# Antibody Recognition of a Halobacterial HTH iclR-Type Domain

The target is an HTH iclR-type domain-containing protein from Halobacteria.

Target sequence: MTRSATTTPDVSLPTDLDSARAKLVFLYLAAADGATADDLRDDLAVTKGTVLSITGTLRERGYLERRDGRYELA

Starting antibody Fv, with each chain numbered sequentially: VH: QVQLVQSGAEMKKPGASVKVSCKASGYTFTQFYMHWVRQAPGQGLEWMGWINTKSGDTNYAQKFQDWVTMTRDTSINTAYMELRLRSDDTAVYYCARSSIYVRNSGIKDWGQGTLVTVSS VL: DIQMTQSPSFLSASVGDRVTITCRASQGISNYLAWYQQKPGKAPKLLIYAASRLKRGVPSRFGGSGSGTEFTLTISSLQPEDFATYYCQQDYNGIYTFGPGTKVEIK

Predicted structure:
Amino acid sequence: MTRSATTTPDVSLPTDLDSARAKLVFLYLAAADGATADDLRDDLAVTKGTVLSITGTLRERGYLERRDGRYELA
Amino acid sequence: QVQLVQSGAEMKKPGASVKVSCKASGYTFTQFYMHWVRQAPGQGLEWMGWINTKSGDTNYAQKFQDWVTMTRDTSINTAYMELRLRSDDTAVYYCARSSIYVRNSGIKDWGQGTLVTVSS
Amino acid sequence: DIQMTQSPSFLSASVGDRVTITCRASQGISNYLAWYQQKPGKAPKLLIYAASRLKRGVPSRFGGSGSGTEFTLTISSLQPEDFATYYCQQDYNGIYTFGPGTKVEIK
């Protein structure tokens, strides 16, 4: 039996993520293997300004890298 | 750009120690494990251990437990591997980072390698 | 320690061929399996993590499958730049173990 759920990333949330939205962005990026700001806005149903604020903070703390307009977990 | 830049080649005698450095740039040094992996000429990859660069905790392969010491200096984003050398320790020694937060994400970025030659 | 084996140790294939490399673990390791490519004189390069997830930027002709104890790396149409040695690696128990490698030569 093939268990497609076994291909899921094994993620631990950093303890310094204060907001539910920051945690959600982190988990989203782990599962989706990266995303654009537009992907995050659309799939998480938040404003683009909120996306940019959260990704900026996560990047500043070293949790994200940006490559070709996409965010990936570092 | 993520870069791991290692110190230069070393020539040593058995019984000496070598300390190889790995300077990190382009990412937050303390958010990753730093691994050391060696490869003898013509041979496969051999994992030596990792250091948690935030806490300083180490986890060594059993073969190296009494021979290797891994350290880091967070003020200069540099990891070190010190090995007490035996005649069969000639190899290229790599540093490489892996995510602390995504456990099954593999070893993403590697240094260029440092050749350590041990000759009597 | 968890032991890793690979087969074959060596293969020779033509451009366009489908290449399959197998990796086996001495005990179950779930999906804690990565594949690396290494060319002579260069550091290894991560291709696949979590058994089947392709690292961004790796060509889609590479694929991984398996779980538990048996894993496969497939190159669907071998290219000249795929000359390399391929290693699997497990990290299920916090100890990292590489397989012995599979050397791929182009005929």
């Amino acid at each position: 039996m093939t268990r497609s759920a076994t291909t899921t990333p094994d993620v631990s949330l950093p303890t310094d993520l204060d907001s539910a939205r920051a945690k959600l962005v982190f988990l989203y990026l782990a599962a989706a293997d990266g995303a654009t700001a537009d992907d995050l806005r659309d799939d998480l149903a938040v404003t683009k300004g909120t996306v940019l604020s959260i990704t900026g903070t996560l990047r500043e703390r070293g949790y994200l890298e940006r490559r070709d307009g996409r965010y990936e977990l570092a | 750009q993520v870069q791991l830049v290692q110190s230069g080649a070393e020539m040593k005698k058995p019984g000496a120690s070598v300390k190889v450095s790995c300077k990190a740039s382009g990412y937050t040094f303390t958010q990753f494990y730093m691994h050391w992996v060696r490869q003898a000429p013509g041979q496969g990859l051999e994992w030596m251990g990792w250091i948690n660069t935030k806490s300083g905790d180490t986890n060594y392969a059993q073969k190296f437990q009494d021979w290797v010491t891994m350290t880091r200096d967070t003020s200069i984003n540099t990891a070190y591997m010190e090995l007490r050398l035996r005649s069969d320790d000639t190899a290229v020694y790599y540093c490489a980072r892996s995510s602390i937060y995504v456990r099954n994400s593999g070893i993403k970025d590697w240094g260029q390698g440092t050749l350590v030659t041990v000759s009597s | 320690d968890i032991q890793m084996t690979q087969s074959p140790s060596f293969l020779s294939a033509s451009v366009g061929d489908r290449v399959t490399i197998t990796c086996r673990a001495s005990q179950g390791i779930s999906n804690y399996l990565a594949w690396y490519q290494q060319k002579p004189g260069k550091a290894p390069k991560l291709l696949i993590y979590a058994a089947s997830r392709l690292k961004r930027g790796v060509p889609s002709r590479f694929g991984g499958s398996g779980s538990g104890t048996e894993f496969t790396l497939t190159i669907s149409s071998l290219q000249p730049e795929d000359f390399a040695t391929y290693y699997c690696q497990q990290d299920y128990n916090g100890i990292y173990t590489f397989g012995p490698g599979t050397k791929v030569e182009i005929k």

All structures and binding effects described here are predicted by computation, and none has been measured.

## Heavy-chain Q31F

The heavy-chain change Q31F underperforms the starting design in silico. In CDR-H1, glutamine hydrogen-bonds to the backbone of target R61 and rests against Y63. Phenylalanine cannot form that bond, which may explain why the design has no reliable pose. The starting design remains the incumbent.

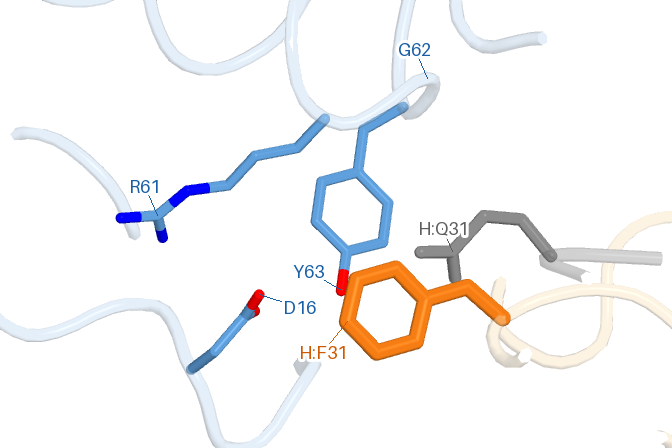
Heavy-chain Q31F, with the old side chain in gray, the new one in orange, and target D16, R61, G62 and Y63 in blue. The close-ups each come from a single predicted structure, whose polar contacts are dashed; the text counts only contacts that most of the models share.

## Light-chain A50T and L54I

Together, light-chain A50T and L54I are computed to be favorable, and both enter the incumbent. In CDR-L2, threonine packs against target T7, which alanine only grazes, while isoleucine stays as marginal to target D33 as leucine. Light-chain R53 also gains a hydrogen bond to the target A30 backbone. Closer packing is a plausible cause, although the two changes are not separated.

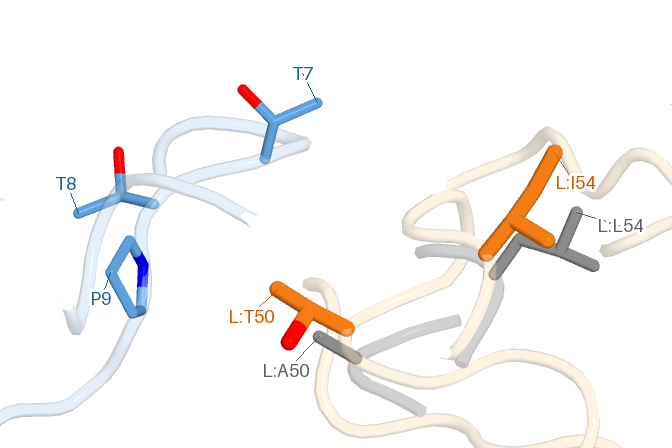
Light-chain A50T and L54I with target T7, T8 and P9.

## Heavy-chain N104L and light-chain N31S

The predicted effect of heavy-chain N104L with light-chain N31S is strongly negative. Both asparagines grip the target's N-terminal loop: the one in CDR-H3 bonds to the backbone of T8 and D10, and the one in CDR-L1 to that of T6 and T8. Leucine has no polar group and serine has less reach, so either could loosen the grip. No dependable pose emerges.

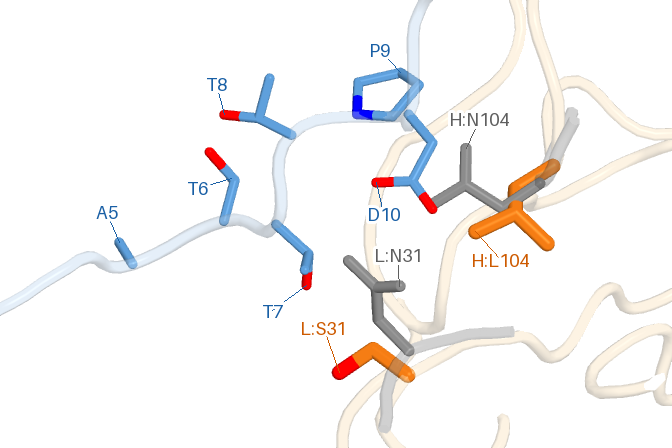
Heavy-chain N104L and light-chain N31S along target residues A5 to D10.

## Heavy-chain Y101M and light-chain I54Y

Pairing heavy-chain Y101M with light-chain I54Y is computed to be highly unfavorable, and the pose becomes uncertain. The CDR-H3 tyrosine makes a main-chain bond to target S12 and lies against P14, F26 and Y63. That patch probably suits a flat ring better than flexible methionine, though added bulk at light-chain position 54 may also contribute.

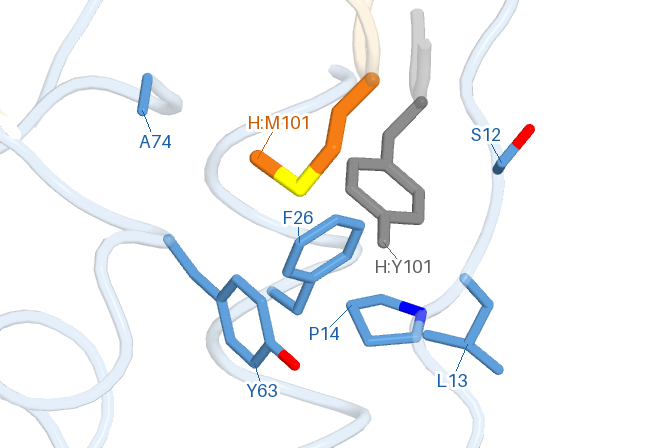
Heavy-chain Y101M among target S12, P14, F26 and Y63.

## Heavy-chain V102G and light-chain T50A

With heavy-chain V102G and light-chain T50A, the design greatly underperforms in silico and cannot be placed reliably. Valine only brushes target P9, D10, V11, A30 and L73, but glycine may make CDR-H3 too flexible. The light-chain change simultaneously removes the threonine that meets target T7.

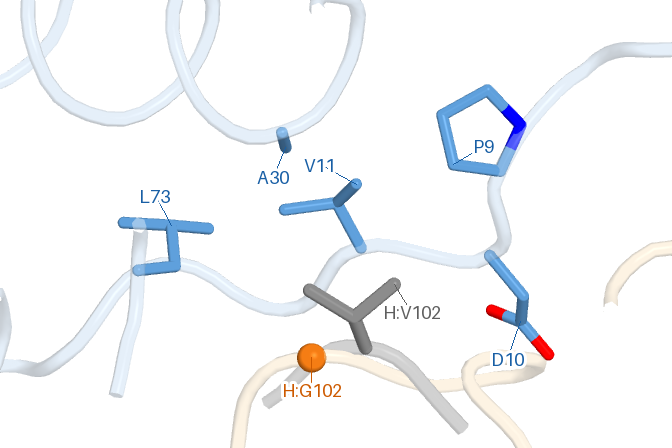
Heavy-chain V102G, overlaid on the earlier design's pose, near target P9, D10, V11, A30 and L73.

## Light-chain S30R and R56L

Light-chain S30R with R56L is computed to be about neutral, and neither is kept. Position 30 stays peripheral. At position 56, leucine gives up a salt bridge to target E72, but it removes a positive charge near target R67 and R70 and packs across E65, R66, R67, R70 and E72. These gains and losses, along with shifts elsewhere, may cancel.

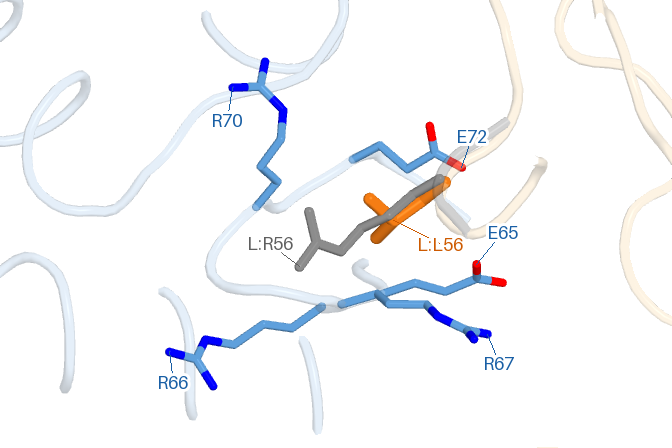
Light-chain R56L, with the old binder overlaid on the new pose, beside target E65, R66, R67, R70 and E72.

## Heavy-chain Q31N

Heavy-chain Q31N outperforms the incumbent in silico by a wide margin and is carried forward. Asparagine preserves the bond to the target R61 backbone and the packing against Y63, and adds a bond to the G62 backbone. Shortening the side chain by one methylene appears to place the amide better against this loop.

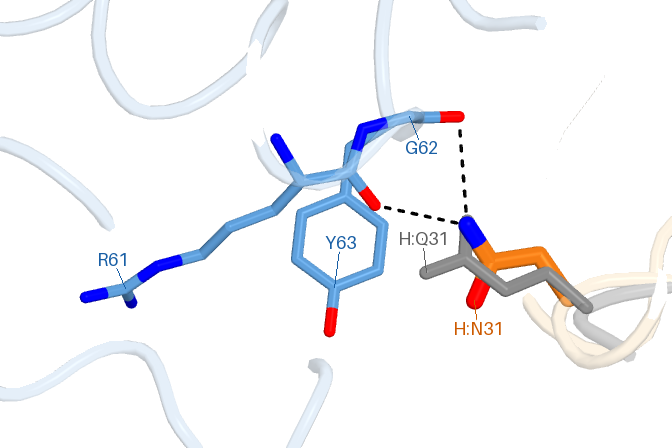
Heavy-chain Q31N beside target R61, G62 and Y63.

## Heavy-chain F32I and R103I

For heavy-chain F32I with R103I, the predicted effect is sharply negative. Position 32 still meets target A74. Position 103 keeps its main-chain bond to target D10 but loses the packing and salt bridge there, as well as a bond to S12. Heavy-chain N104 and light-chain N31 also lose hydrogen bonds to the target backbone, suggesting a wider loosening of the N-terminal loop.

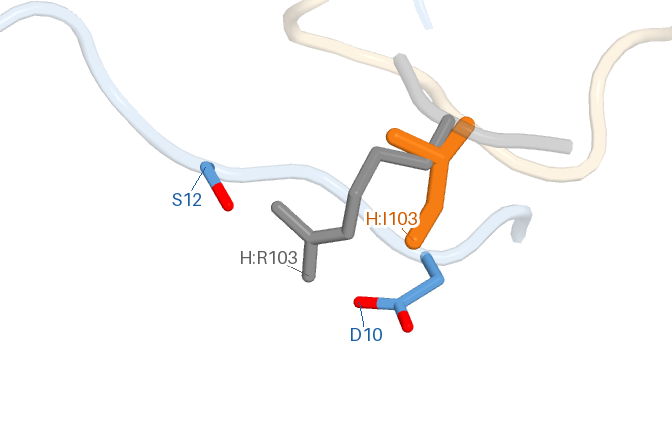
Heavy-chain R103I with target D10 and S12.

## Heavy-chain R103K

Heavy-chain R103K performs about as well as the incumbent in silico, so arginine stays. Lysine retains the main-chain bond and packing at target D10, without the salt bridge or the bond to S12. Those two polar contacts therefore seem dispensable when a long, positive side chain remains.

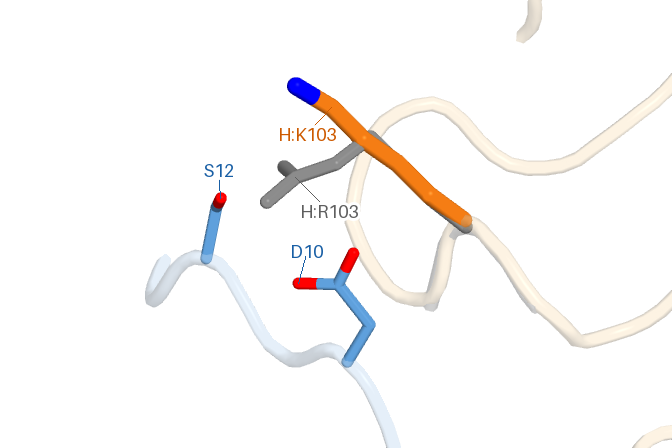
Heavy-chain R103K with target D10 and S12.

## Heavy-chain I100L

The predicted effect of heavy-chain I100L is negligible, and the incumbent stands. Neither isomer makes a persistent target contact from this CDR-H3 position.

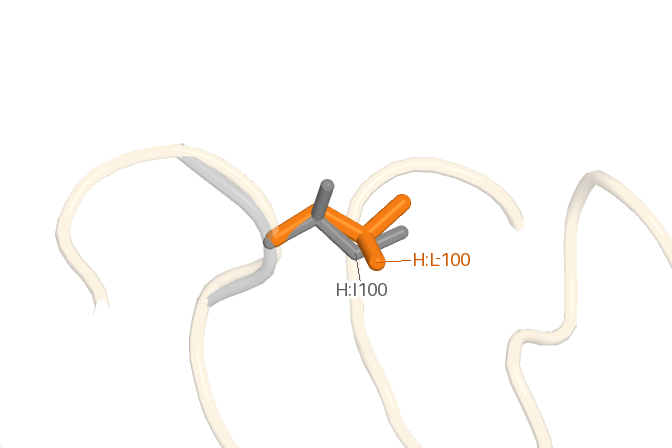
Heavy-chain I100L, with no target residue close enough to be drawn.

## Heavy-chain N31R and light-chain T50A

Heavy-chain N31R with light-chain T50A is computed to be very unfavorable and yields no trustworthy pose. Arginine is probably too long to reproduce asparagine's bonds to target R61 and G62, while alanine offers less surface to target T7. The share of each change is unresolved.

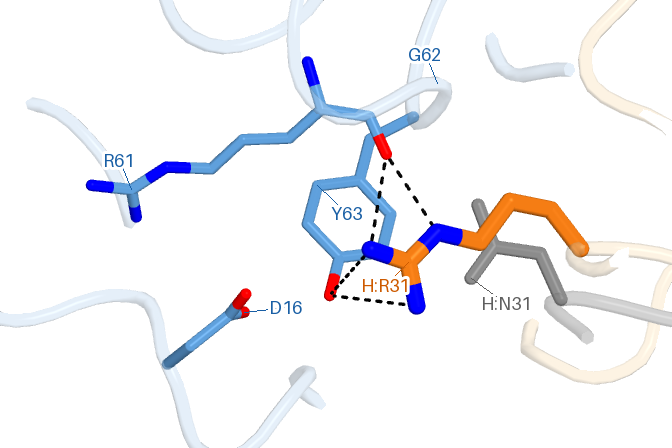
Heavy-chain N31R near target D16, R61, G62 and Y63.

## Heavy-chain R97I

Heavy-chain R97I leaves the prediction essentially unchanged and is not adopted. This CDR-H3 arginine forms a salt bridge with target E65 in the starting design but hardly reaches it in the incumbent. Isoleucine makes no lasting contact, and there is apparently little to lose.

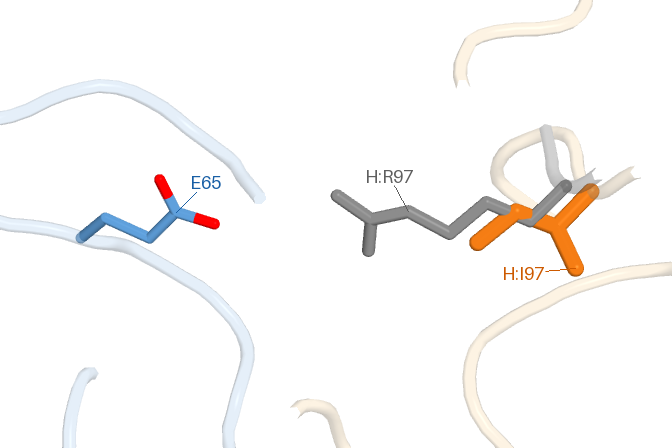
Heavy-chain R97I with target E65.

## Heavy-chain N31G and light-chain R53S

The design with heavy-chain N31G and light-chain R53S underperforms severely in silico, and its pose is undetermined. Glycine removes the amide that engages target R61 and G62. Serine is probably too short to replace the CDR-L2 arginine, which links the backbone of target T7 to that of A30 and A31 at a helix end.

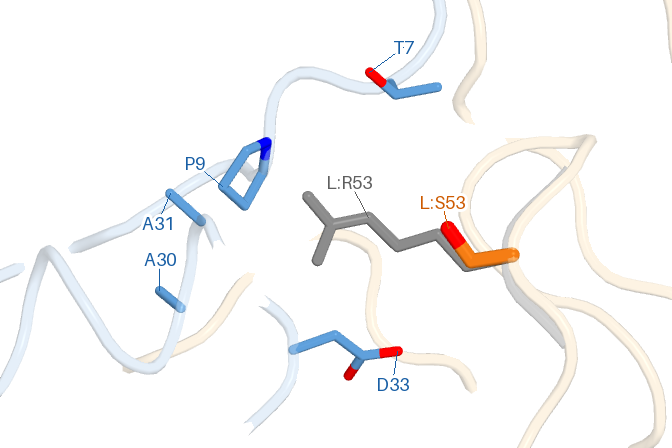
Light-chain R53S, overlaid on the earlier design's pose, with target T7, P9, A30, A31 and D33.

## Heavy-chain I100L and light-chain D91N

The predicted effect of heavy-chain I100L with light-chain D91N is positive, making this design the incumbent. Leucine only skims target S12, and light-chain position 91, in CDR-L3, has no steady target contact before or after. Since I100L alone is neutral, the gain points to D91N, by itself or in combination. The contacts do not explain it.

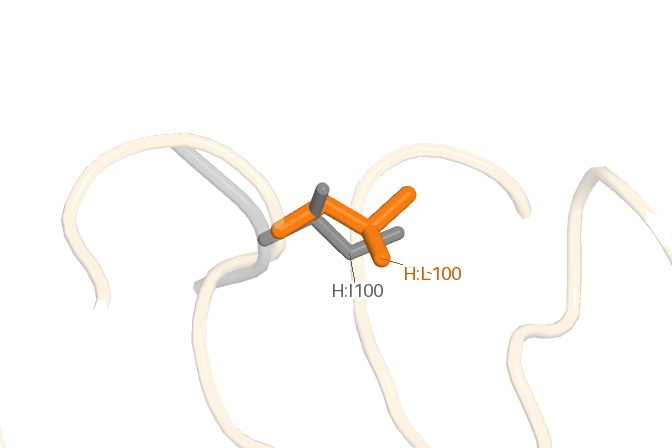
Heavy-chain I100L, with no target residue near enough to appear.

## Heavy-chain N104V and light-chain R53W

Combining heavy-chain N104V with light-chain R53W is computed to be strongly unfavorable. Valine still touches target D10 but loses the backbone bonds to T8 and D10. Tryptophan lies against target D33 and forfeits the bonds to T7, A30 and A31. Light-chain N31 also releases target T6. Packing seems a poor substitute for this polar network.

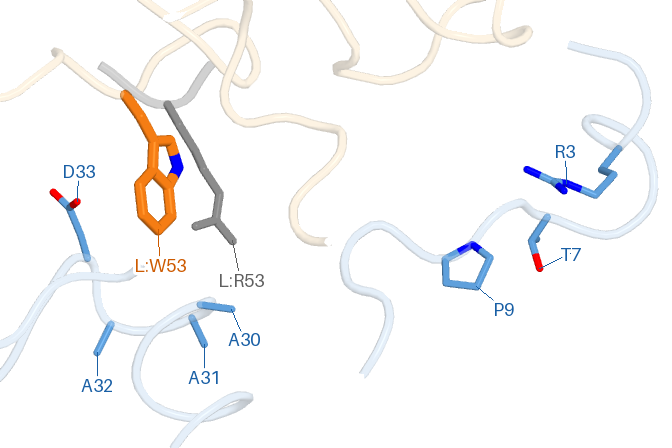
Light-chain R53W near target T7, P9 and A30 to D33.

## Heavy-chain R103K and light-chain N31S

Heavy-chain R103K with light-chain N31S roughly matches the incumbent in silico and is not kept. Lysine again holds target D10, serine retains only the bond to the target T6 backbone, and light-chain R53 gains a salt bridge to target D33. Tolerance of serine here suggests that heavy-chain N104L is the main liability in its earlier pairing with N31S.

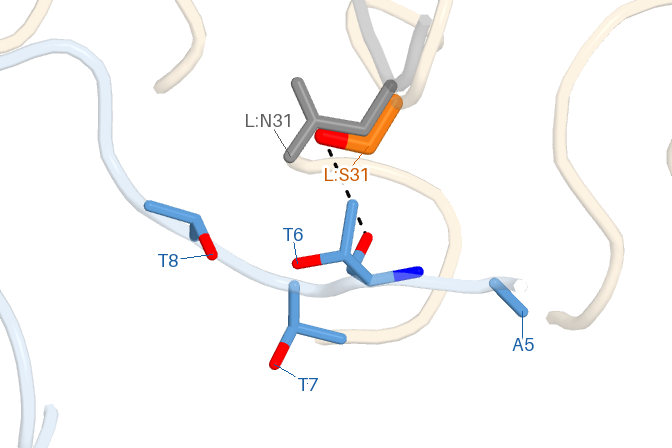
Light-chain N31S beside target A5, T6, T7 and T8.

## Heavy-chain F32H and light-chain T50A

Heavy-chain F32H with light-chain T50A has a large negative predicted effect. Histidine still packs against target A74, while alanine only grazes T6 and T7. These modest differences do not fully explain the loss. Every design carrying T50A fares much worse, but each also carries another change.

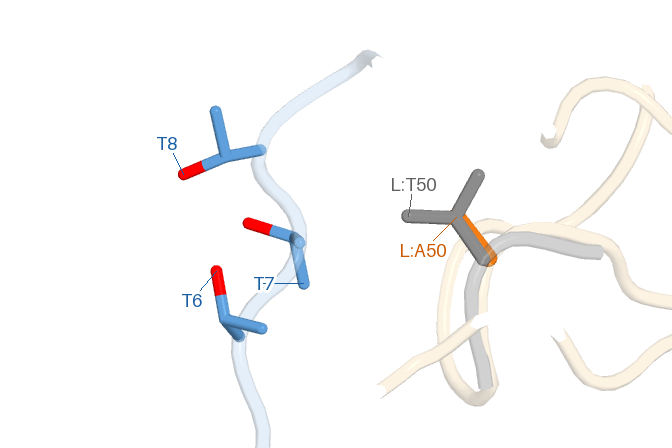
Light-chain T50A with target T6, T7 and T8.

## The resulting design

The best design carries heavy-chain Q31N and I100L with light-chain A50T, L54I and D91N. It far outperforms the starting design in silico, and its interface is predicted with confidence.

Final sequence: VH: QVQLVQSGAEMKKPGASVKVSCKASGYTFTNFYMHWVRQAPGQGLEWMGWINTKSGDTNYAQKFQDWVTMTRDTSINTAYMELRLRSDDTAVYYCARSSLYVRNSGIKDWGQGTLVTVSS VL: DIQMTQSPSFLSASVGDRVTITCRASQGISNYLAWYQQKPGKAPKLLIYTASRIKRGVPSRFGGSGSGTEFTLTISSLQPEDFATYYCQQNYNGIYTFGPGTKVEIK

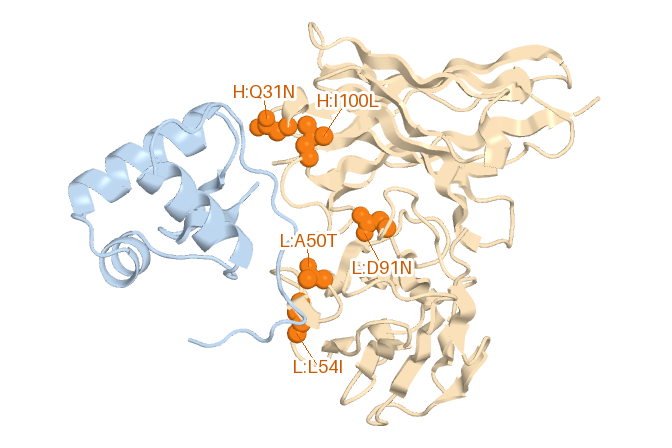
The whole final complex, with the target in pale blue, the binder in pale orange, and side chains that differ from the start as orange spheres.

## What this target wants from a binder

The predictions chiefly favor polar side chains of the right length to bond to exposed target backbone. The clearest case is asparagine at heavy-chain position 31, facing target R61 and G62. Paired changes also support heavy-chain N104 against target T8 and D10, and light-chain R53 spanning target T7, A30 and A31.

Around these bonds, the favored designs keep aromatic rings at heavy-chain Y101, against target P14, F26 and Y63, and at heavy-chain F32, against target A74. They also retain heavy-chain V102, place light-chain T50 against target T7, and have neutral asparagine at light-chain position 91, although all of this evidence comes from paired changes. Heavy-chain position 103 accepts arginine or lysine beside target D10.

Individual salt bridges appear to matter less, since those of heavy-chain R103 and light-chain R56 can be lost with little predicted effect. The predictions disfavor replacing the backbone-binding residues with hydrophobic ones, as well as designs that introduce glycine at heavy-chain position 31 or 102 or return light-chain position 50 to alanine.